Q: What is the target?

A: It is a YbaB/EbfC family DNA-binding protein from Nocardioides, possibly one domain of it. The site is a mostly helical surface mixing nonpolar and charged side chains.

Q: Here is the target sequence: MSYTPPTQVTADNLDQVAEDYRRRAENADLAADRVLAIRAVGRSAQGLVEVTVDGSAVVVDIEFSAGAPSSHAALGFALKQAHDRAVAEWNRQVKAIAEETLPDDPQLRDHMASQSDADLLAHIDPANLDDDDESRP

And here is the starting design, a 64-residue minibinder: MSREERLEIILIYFEAYVHFRLFQYLIPRNGMSPEERKKIKEKMDRNFENAIELGRELFKEEEQ

The predicted pose of the binder on its target:
């Protein structure tokens, strides 16, 4: 059975409702703290570029490997691909955290997952996620 | 506004508070400084407590 907010606050239930919302808020803080600790990594298909995003899905590191020369266009594509894969890994980790920290609060858990999916879709090209086996956690 | 509508607003406020506590991890994207984020959190904490007190005041009117 999932948590469902009460339909009405009464004199008899006000303090209990407030305490329930404090507990939900404490669990929400734990979830947010776990998300803020994320460092999610994506790599381009050939491993030439590695992007790391933080818990807000903001790029915090970009690494280039030594390798065969590539054009500016190929490098730009690889960078975008690595970024998009990093954000996808971030999305996966956000959803895992939601399941682990909010097991008894399906409304918050589902909202967290759907917001993360919306963030992913707003910022990435889904075609960049199609390569098999090249991404790393 | 009726008493029932005022009490419904308190629940809306409680929901907004919980969602703020969850989605605080998105705040750094907005370019806010750590100091600004702290001030917003403090304001939301105070607003939550104020909503509880509003509920207590509304029920005080029923004592007679």
């Amino acid at each position: 059975m999932s948590y469902t907010p009460p339909t009405q606050v009464t004199a008899d239930n006000l303090d209990q409702v407030a305490e329930d919302y404090r507990r939900r808020a404490e669990n929400a803080d734990l979830a947010a703290d776990r998300v803020l600790a994320i460092r999610a990594v994506g790599r381009s298909a050939q491993g030439l570029v590695e992007v790391t995003v933080d818990g807000s899905a903001v790029v915090v590191d970009i690494e280039f490997s030594a390798g065969a020369p590539s054009s500016h266009a190929a490098l730009g594509f690889a960078l975008k691909q690595a970024h998009d894969r990093a954000v996808a890994e971030w999305n996966r980790q956000v959803k895992a955290i939601a399941e682990e920290t909010l097991p008894d609060d399906p409304q918050l858990r589902d909202h967290m997952a759907s917001q993360s999916d919306a963030d992913l879709l707003a910022h990435i090209d889904p075609a960049n996620l199609d390569d098999d086996d090249e991404s790393r956690p | 506004m009726s008493r029932e509508e005022r009490l419904e607003i308190i629940l809306i406020y409680f929901e907004a508070y919980v969602h703020f506590r969850l989605f605080q991890y998105l705040i750094p994207r907005n370019g806010m400084s750590p100091e600004e984020r702290k001030k917003i959190k403090e304001k939301m904490d105070r607003n939550f407590e104020n909503a509880i007190e509003l509920g207590r005041e509304l029920f005080k009117e029923e004592e007679q």

How do they meet?

A: The binder's first helix runs along the target from V9 past Y21 to L36, also touching L108, H111 and M112. Its second helix adds contacts from the target's V9 to R22. All structures and outcomes here are computed predictions, untested by experiment. Each candidate is compared with the template, the best design so far.

Q: What does Y25E, in the binder's first helix, do?

A: Predicted affinity falls sharply. The tyrosine lies against the target's A32, V35 and L36 and makes a backbone hydrogen bond with its S56. Glutamate keeps only L36, and its charge probably suits this nonpolar patch poorly.

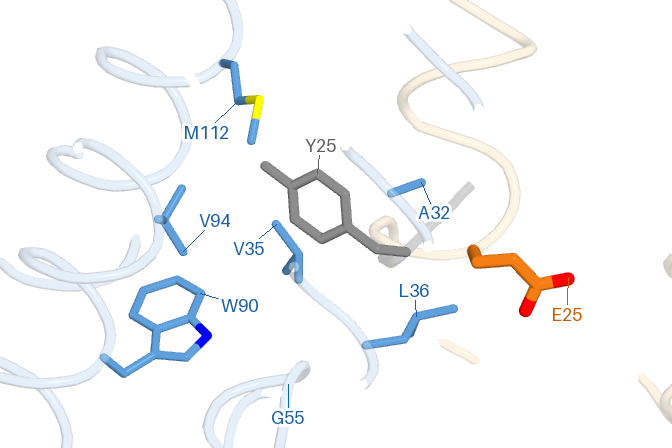
Y25E near the target's A32, V35 and L36, with the old side chain gray, the new one orange and target residues blue. The close-ups each come from a single predicted structure, whose polar contacts are dashed; only those that persist from model to model count as bonds in the text.

Q: And R6T, H19L and Y25P together, all in that helix?

A: Predicted binding is reduced. Position 6 has no lasting contact either way, leucine loses the hydrogen bond to the target's H111, and proline loses the target's V35 and S56. Proline may also strain the helix, but no mutation can be singled out.

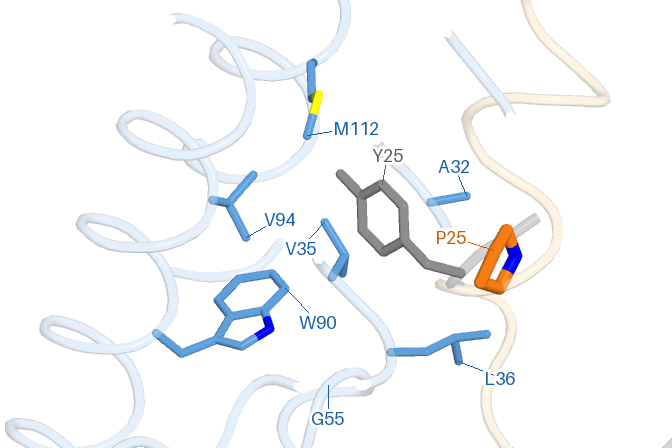
Y25P beside the target's A32, V35 and L36.

Q: What about Y25V?

A: It is expected to be a much weaker binder. Valine still touches the target's A32 and L36 but not V35 or S56, suggesting that being nonpolar is not enough without tyrosine's reach.

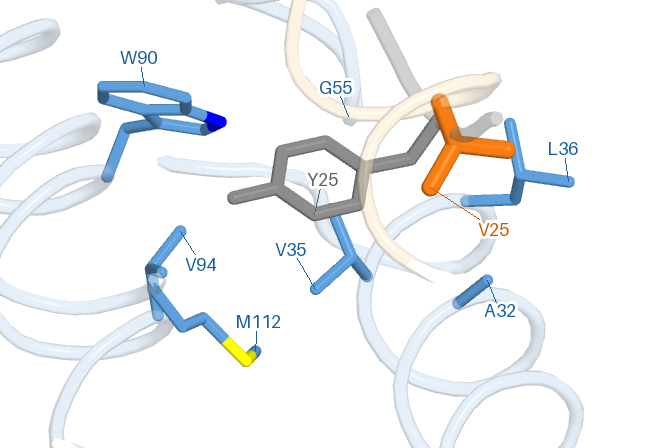
Y25V beside the target's A32, V35 and L36.

Q: How do L22Y and P28T in the first helix fare with I52D in the second?

A: Predicted affinity falls steeply, and no reliable pose emerges. In the template, the binder's L22 nestles among the target's A28, L108 and M112, its P28 grazes S56, and its I52 covers A18. Crowding at 22 or charge at 52 could be responsible.

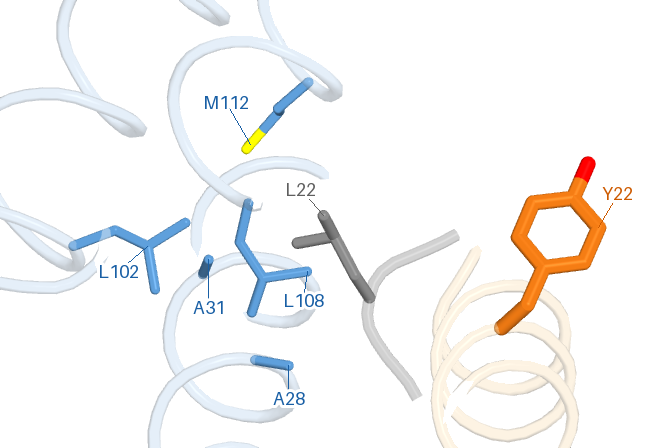
L22Y overlaid on the earlier pose, near the target's A28, L108 and M112.

Q: And Y25I?

A: Predicted binding is greatly reduced, and the binder cannot be placed with confidence. A branched side chain apparently cannot replace the ring on the target's A32, V35 and L36.

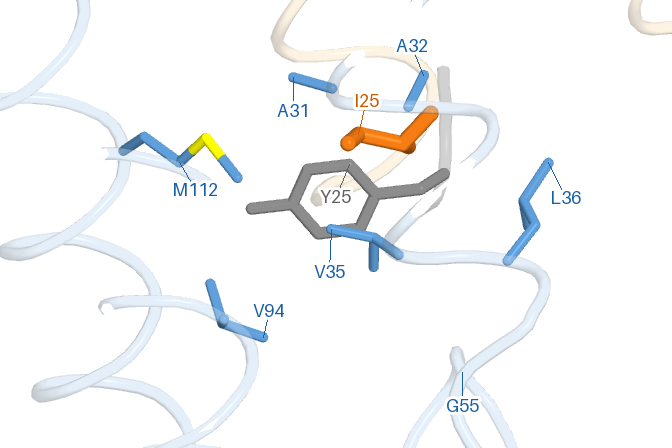
Y25I with the target's A32, V35 and L36.

Q: What does G55D do in the second helix?

A: Predicted affinity falls. Glycine only brushes the target's L14, whereas aspartate presses against it, plausibly a poor place for a charge.

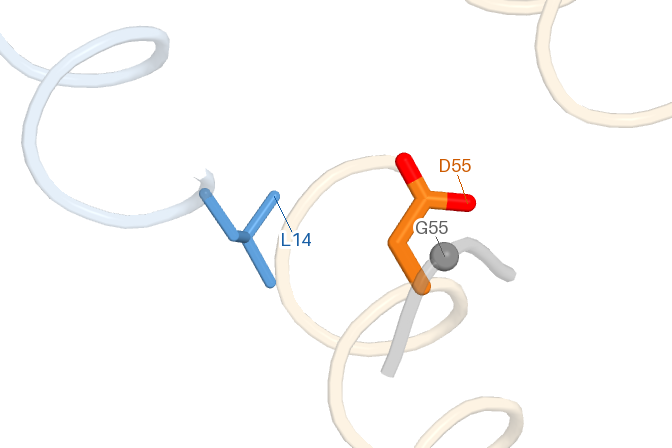
G55D next to the target's L14.

Q: And I12Y, in the first helix?

A: Predicted binding is improved, so this becomes the template. Neither side chain touches the target consistently. The binder's Y25 gains the target's W90, while the binder's R29 loses its bonds to S56 and D119. These contacts do not clearly explain the gain.

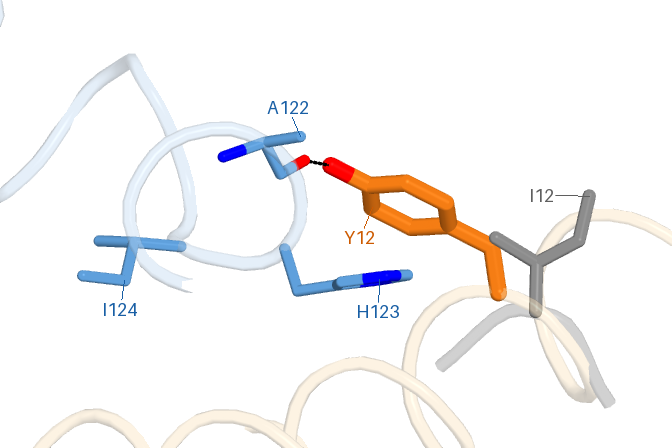
I12Y near the target's A122, H123 and I124.

Q: What about R21L, in the same helix?

A: Predicted binding is essentially unchanged, and the template stays. Leucine rests on the target's A25 and D29 as arginine does, so the lost salt bridge to D29 seems dispensable.

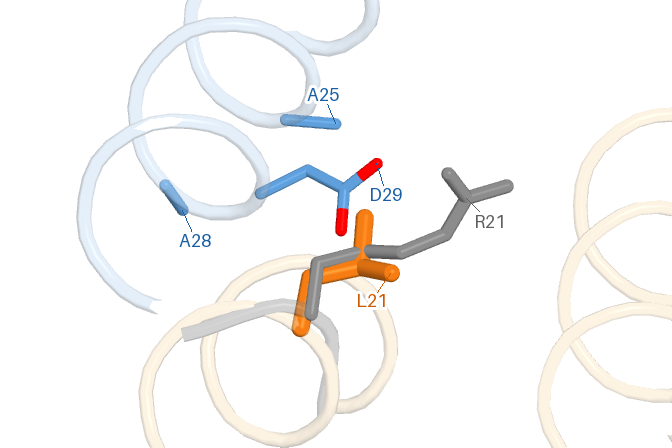
R21L beside the target's A25 and D29.

Q: And L11N, earlier in that helix?

A: Predicted affinity holds about steady, so it is not adopted. Leucine only skims the target's Y21 here, and asparagine skims Y21 and P6, so little seems to be at stake.

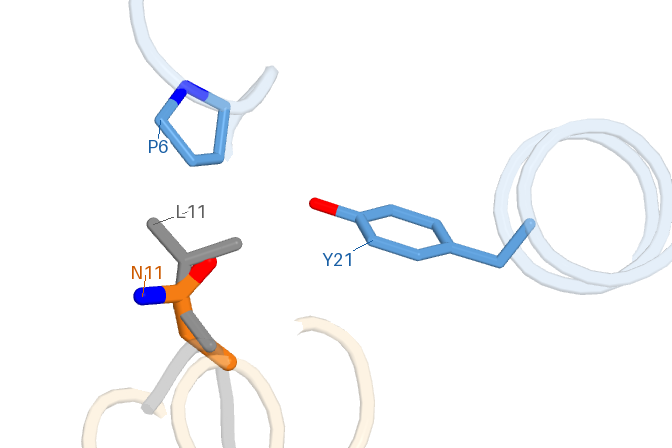
L11N near the target's P6 and Y21.

Q: What comes of F23W, also in the first helix?

A: Predicted binding is about the same, and the template stands. The larger ring trades the target's H111 for L120, L121 and I124. The binder's Q24 and Y25 lose hydrogen bonds, perhaps offsetting the new packing.

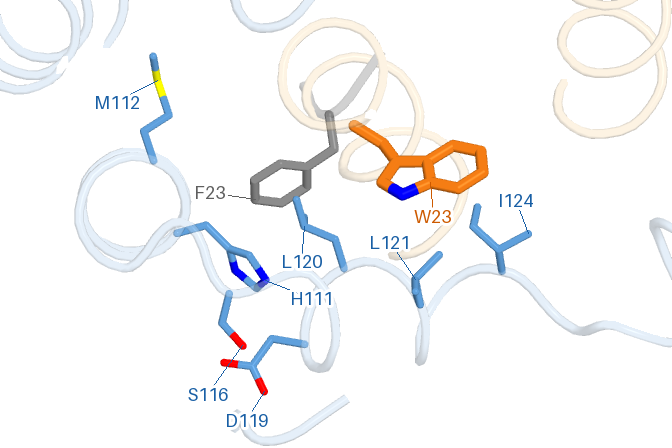
F23W among the target's H111, L120, L121 and I124.

Q: What about E15G and F20M in the first helix, with F48W in the second?

A: This candidate is expected to be a far weaker binder, with no dependable pose. The template's E15 bonds to the target's Y21 and R24, its F48 covers A18, Y21 and R22, and its F20 has no stable contact. Glycine may loosen the helix or tryptophan may not fit; the effects are inseparable.

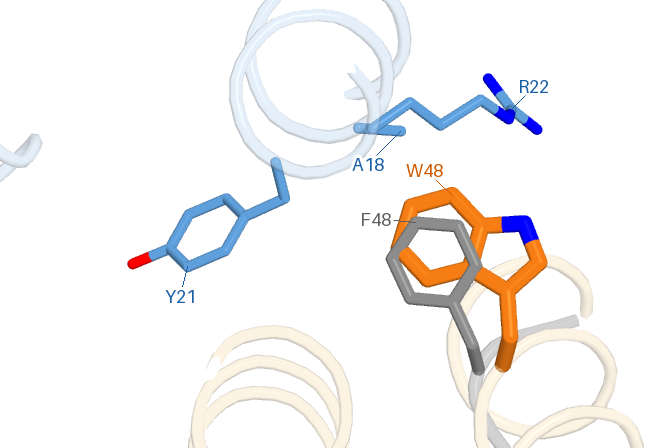
F48W overlaid on the earlier pose, by the target's A18, Y21 and R22.

Q: And F48V alone?

A: Predicted affinity falls. Valine loses the ring's hold on the target's A18, Y21 and R22, probably because it is too short.

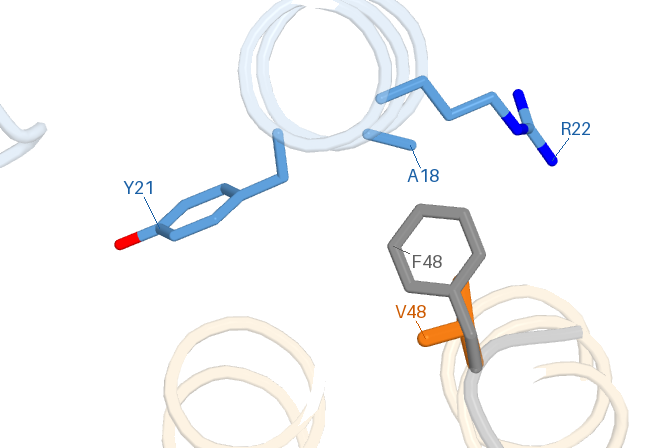
F48V facing the target's A18, Y21 and R22.

Q: How do E15Q and I27K in the first helix do with G55P in the second?

A: Predicted binding is strongly reduced, leaving the pose uncertain. Glutamine lacks the charge that pairs with the target's R24. The binder's I27 and G55 only graze the target, at S56 and L14, but proline could break the second helix. The cause remains open.

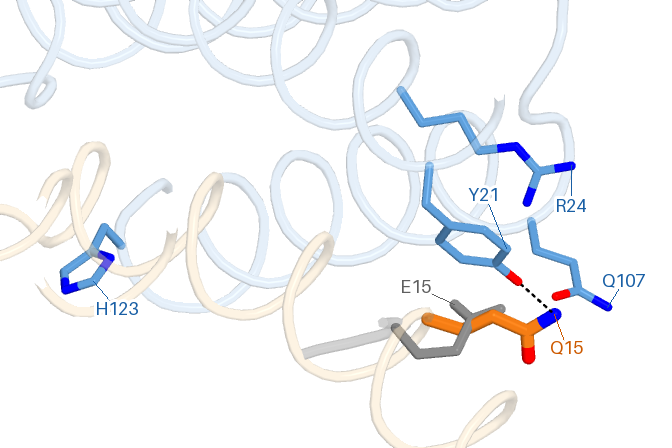
E15Q near the target's Y21 and R24.

Q: What does I40K do in the second helix?

A: Predicted affinity rises, and the mutation joins the template. Isoleucine touches the target's L129, whereas lysine forms a salt bridge with D125 and a hydrogen bond to the I124 backbone. A positive charge seems to suit this acidic tail, and the binder's Y13 takes over the L129 contact.

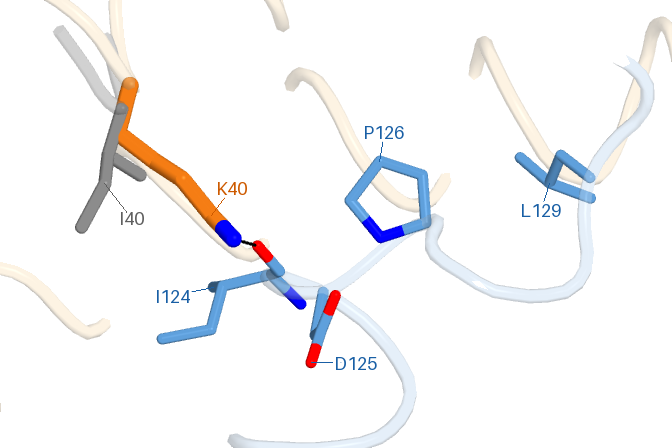
I40K with the target's I124, D125 and L129.

Q: What about R21L with M44Y and F59R, both in the second helix?

A: It is expected to be a stronger binder, and all three are carried forward. Arginine 59 trades packing on the target's V9, T10 and L14 for a salt bridge to D15, keeping A11. Leucine 21 gives up its salt bridge to the target's D29, which the binder's K41 now engages. Tyrosine 44 loses methionine's contacts with the target's I124 and P126. R21L alone was neutral earlier, but the gain cannot be assigned to one mutation.

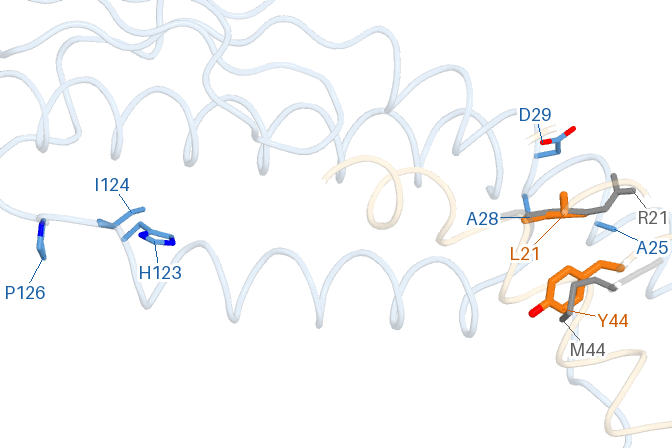
R21L and M44Y with the target's A25, D29, I124 and P126.

Q: And F14Y, in the first helix?

A: Predicted affinity falls sharply, and the pose moves. Phenylalanine sits against the target's V17, A18 and Y21. Tyrosine loses V17, and the binder's V18 comes off the target's A25 and L108. This nonpolar spot seems to have no room for a hydroxyl.

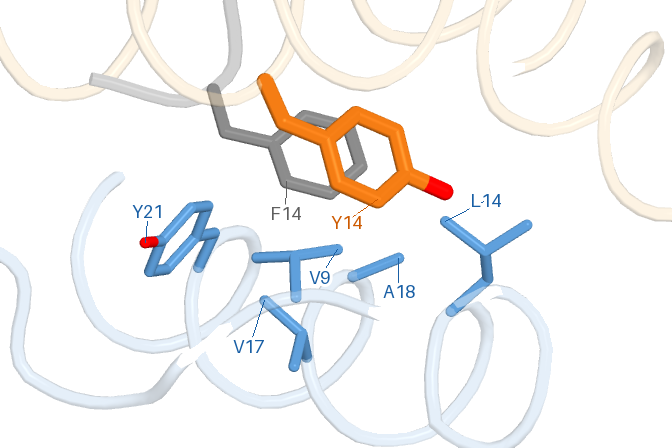
F14Y among the target's V17, A18 and Y21.

Q: What of L7F, E15N and Y25R, all in that helix?

A: Predicted binding is reduced. Phenylalanine extends from the target's V9 to T10 and A11, and asparagine hydrogen-bonds to its Y21. Arginine bonds to the target's M112 backbone but loses A32 and W90. That fits the other losses at position 25, though the mutation is not isolated here.

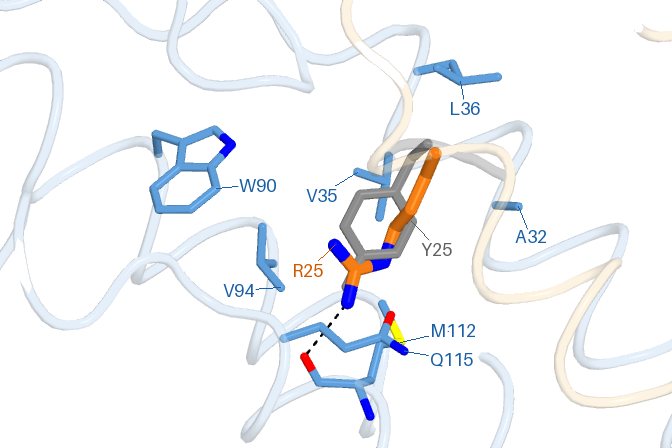
Y25R near the target's A32, L36, W90 and M112.

Q: And F48Y, E49R and E62I, in the second helix?

A: This is expected to be a weaker binder. Tyrosine swaps the ring's packing for a hydrogen bond to the target's A18 backbone. Arginine loses the salt bridge to the target's R22 and may repel it. Position 62 only brushes the target's A11 either way, so the first two are likelier causes.

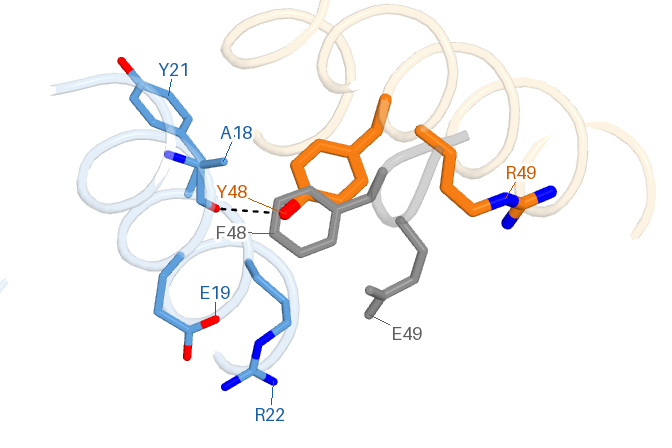
F48Y and E49R by the target's A18, Y21 and R22.

Q: What about F14E, L21F and R29G, in the first helix?

A: Predicted affinity falls greatly, and the binder shifts. Glutamate leaves the target's V17, A18 and Y21 to hydrogen-bond with its Y3. Phenylalanine 21 exchanges the target's D29 for A28, while position 29 has only faint contact either way. Polarity at 14 is a plausible cause, as with F14Y, but unproven.

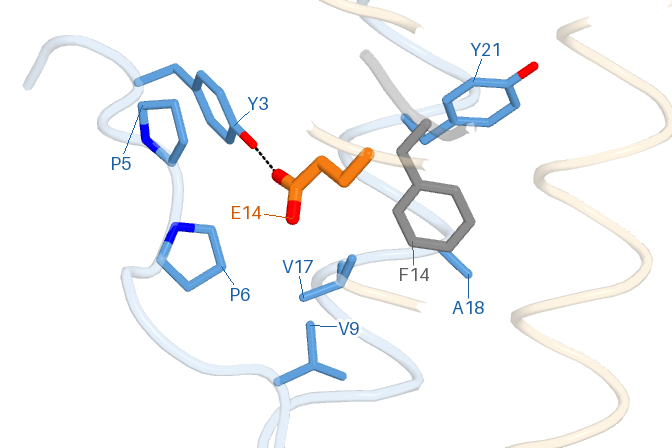
F14E with the target's Y3, V17, A18 and Y21.

Q: Which design is best overall?

A: The one carrying I12Y, R21L, I40K, M44Y and F59R. It is expected to be a much stronger binder than the start, and its interface is modelled with confidence.

Its sequence is: MSREERLEIILYYFEAYVHFLLFQYLIPRNGMSPEERKKKKEKYDRNFENAIELGRELRKEEEQ

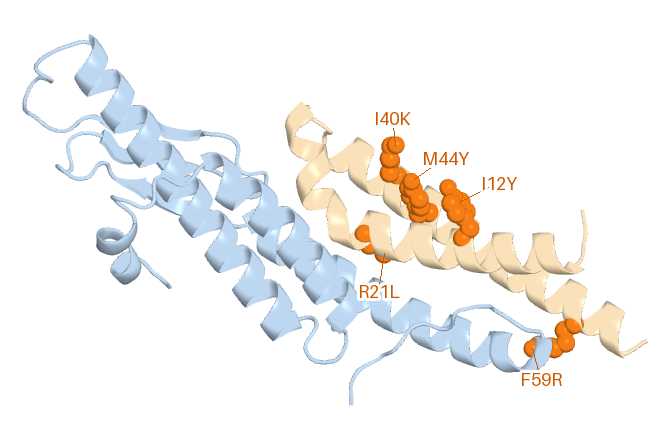
The final complex, with the target pale blue, the binder pale orange and side chains changed from the start as orange spheres.

Q: What does this target want from a binder?

A: The predictions favor aromatic anchors at binder positions 14, 25 and 48: phenylalanine on the target's V17, A18 and Y21, tyrosine on its A32, V35, L36 and W90, and phenylalanine on its A18, Y21 and R22. The binder's V18 and L22 supply nonpolar packing between them, though neither is varied alone.

Around that core, they favor lysine at 40, near the target's acidic tail, and tyrosine at 12, for unclear reasons. The best design also pairs its K41, E49 and R59 with the target's D29, R22 and D15. Binder positions 11, 21 and 23 tolerate the single mutations tried. The predictions argue against replacing Y25, adding polarity at 14, shrinking F48 or placing an acid at 55.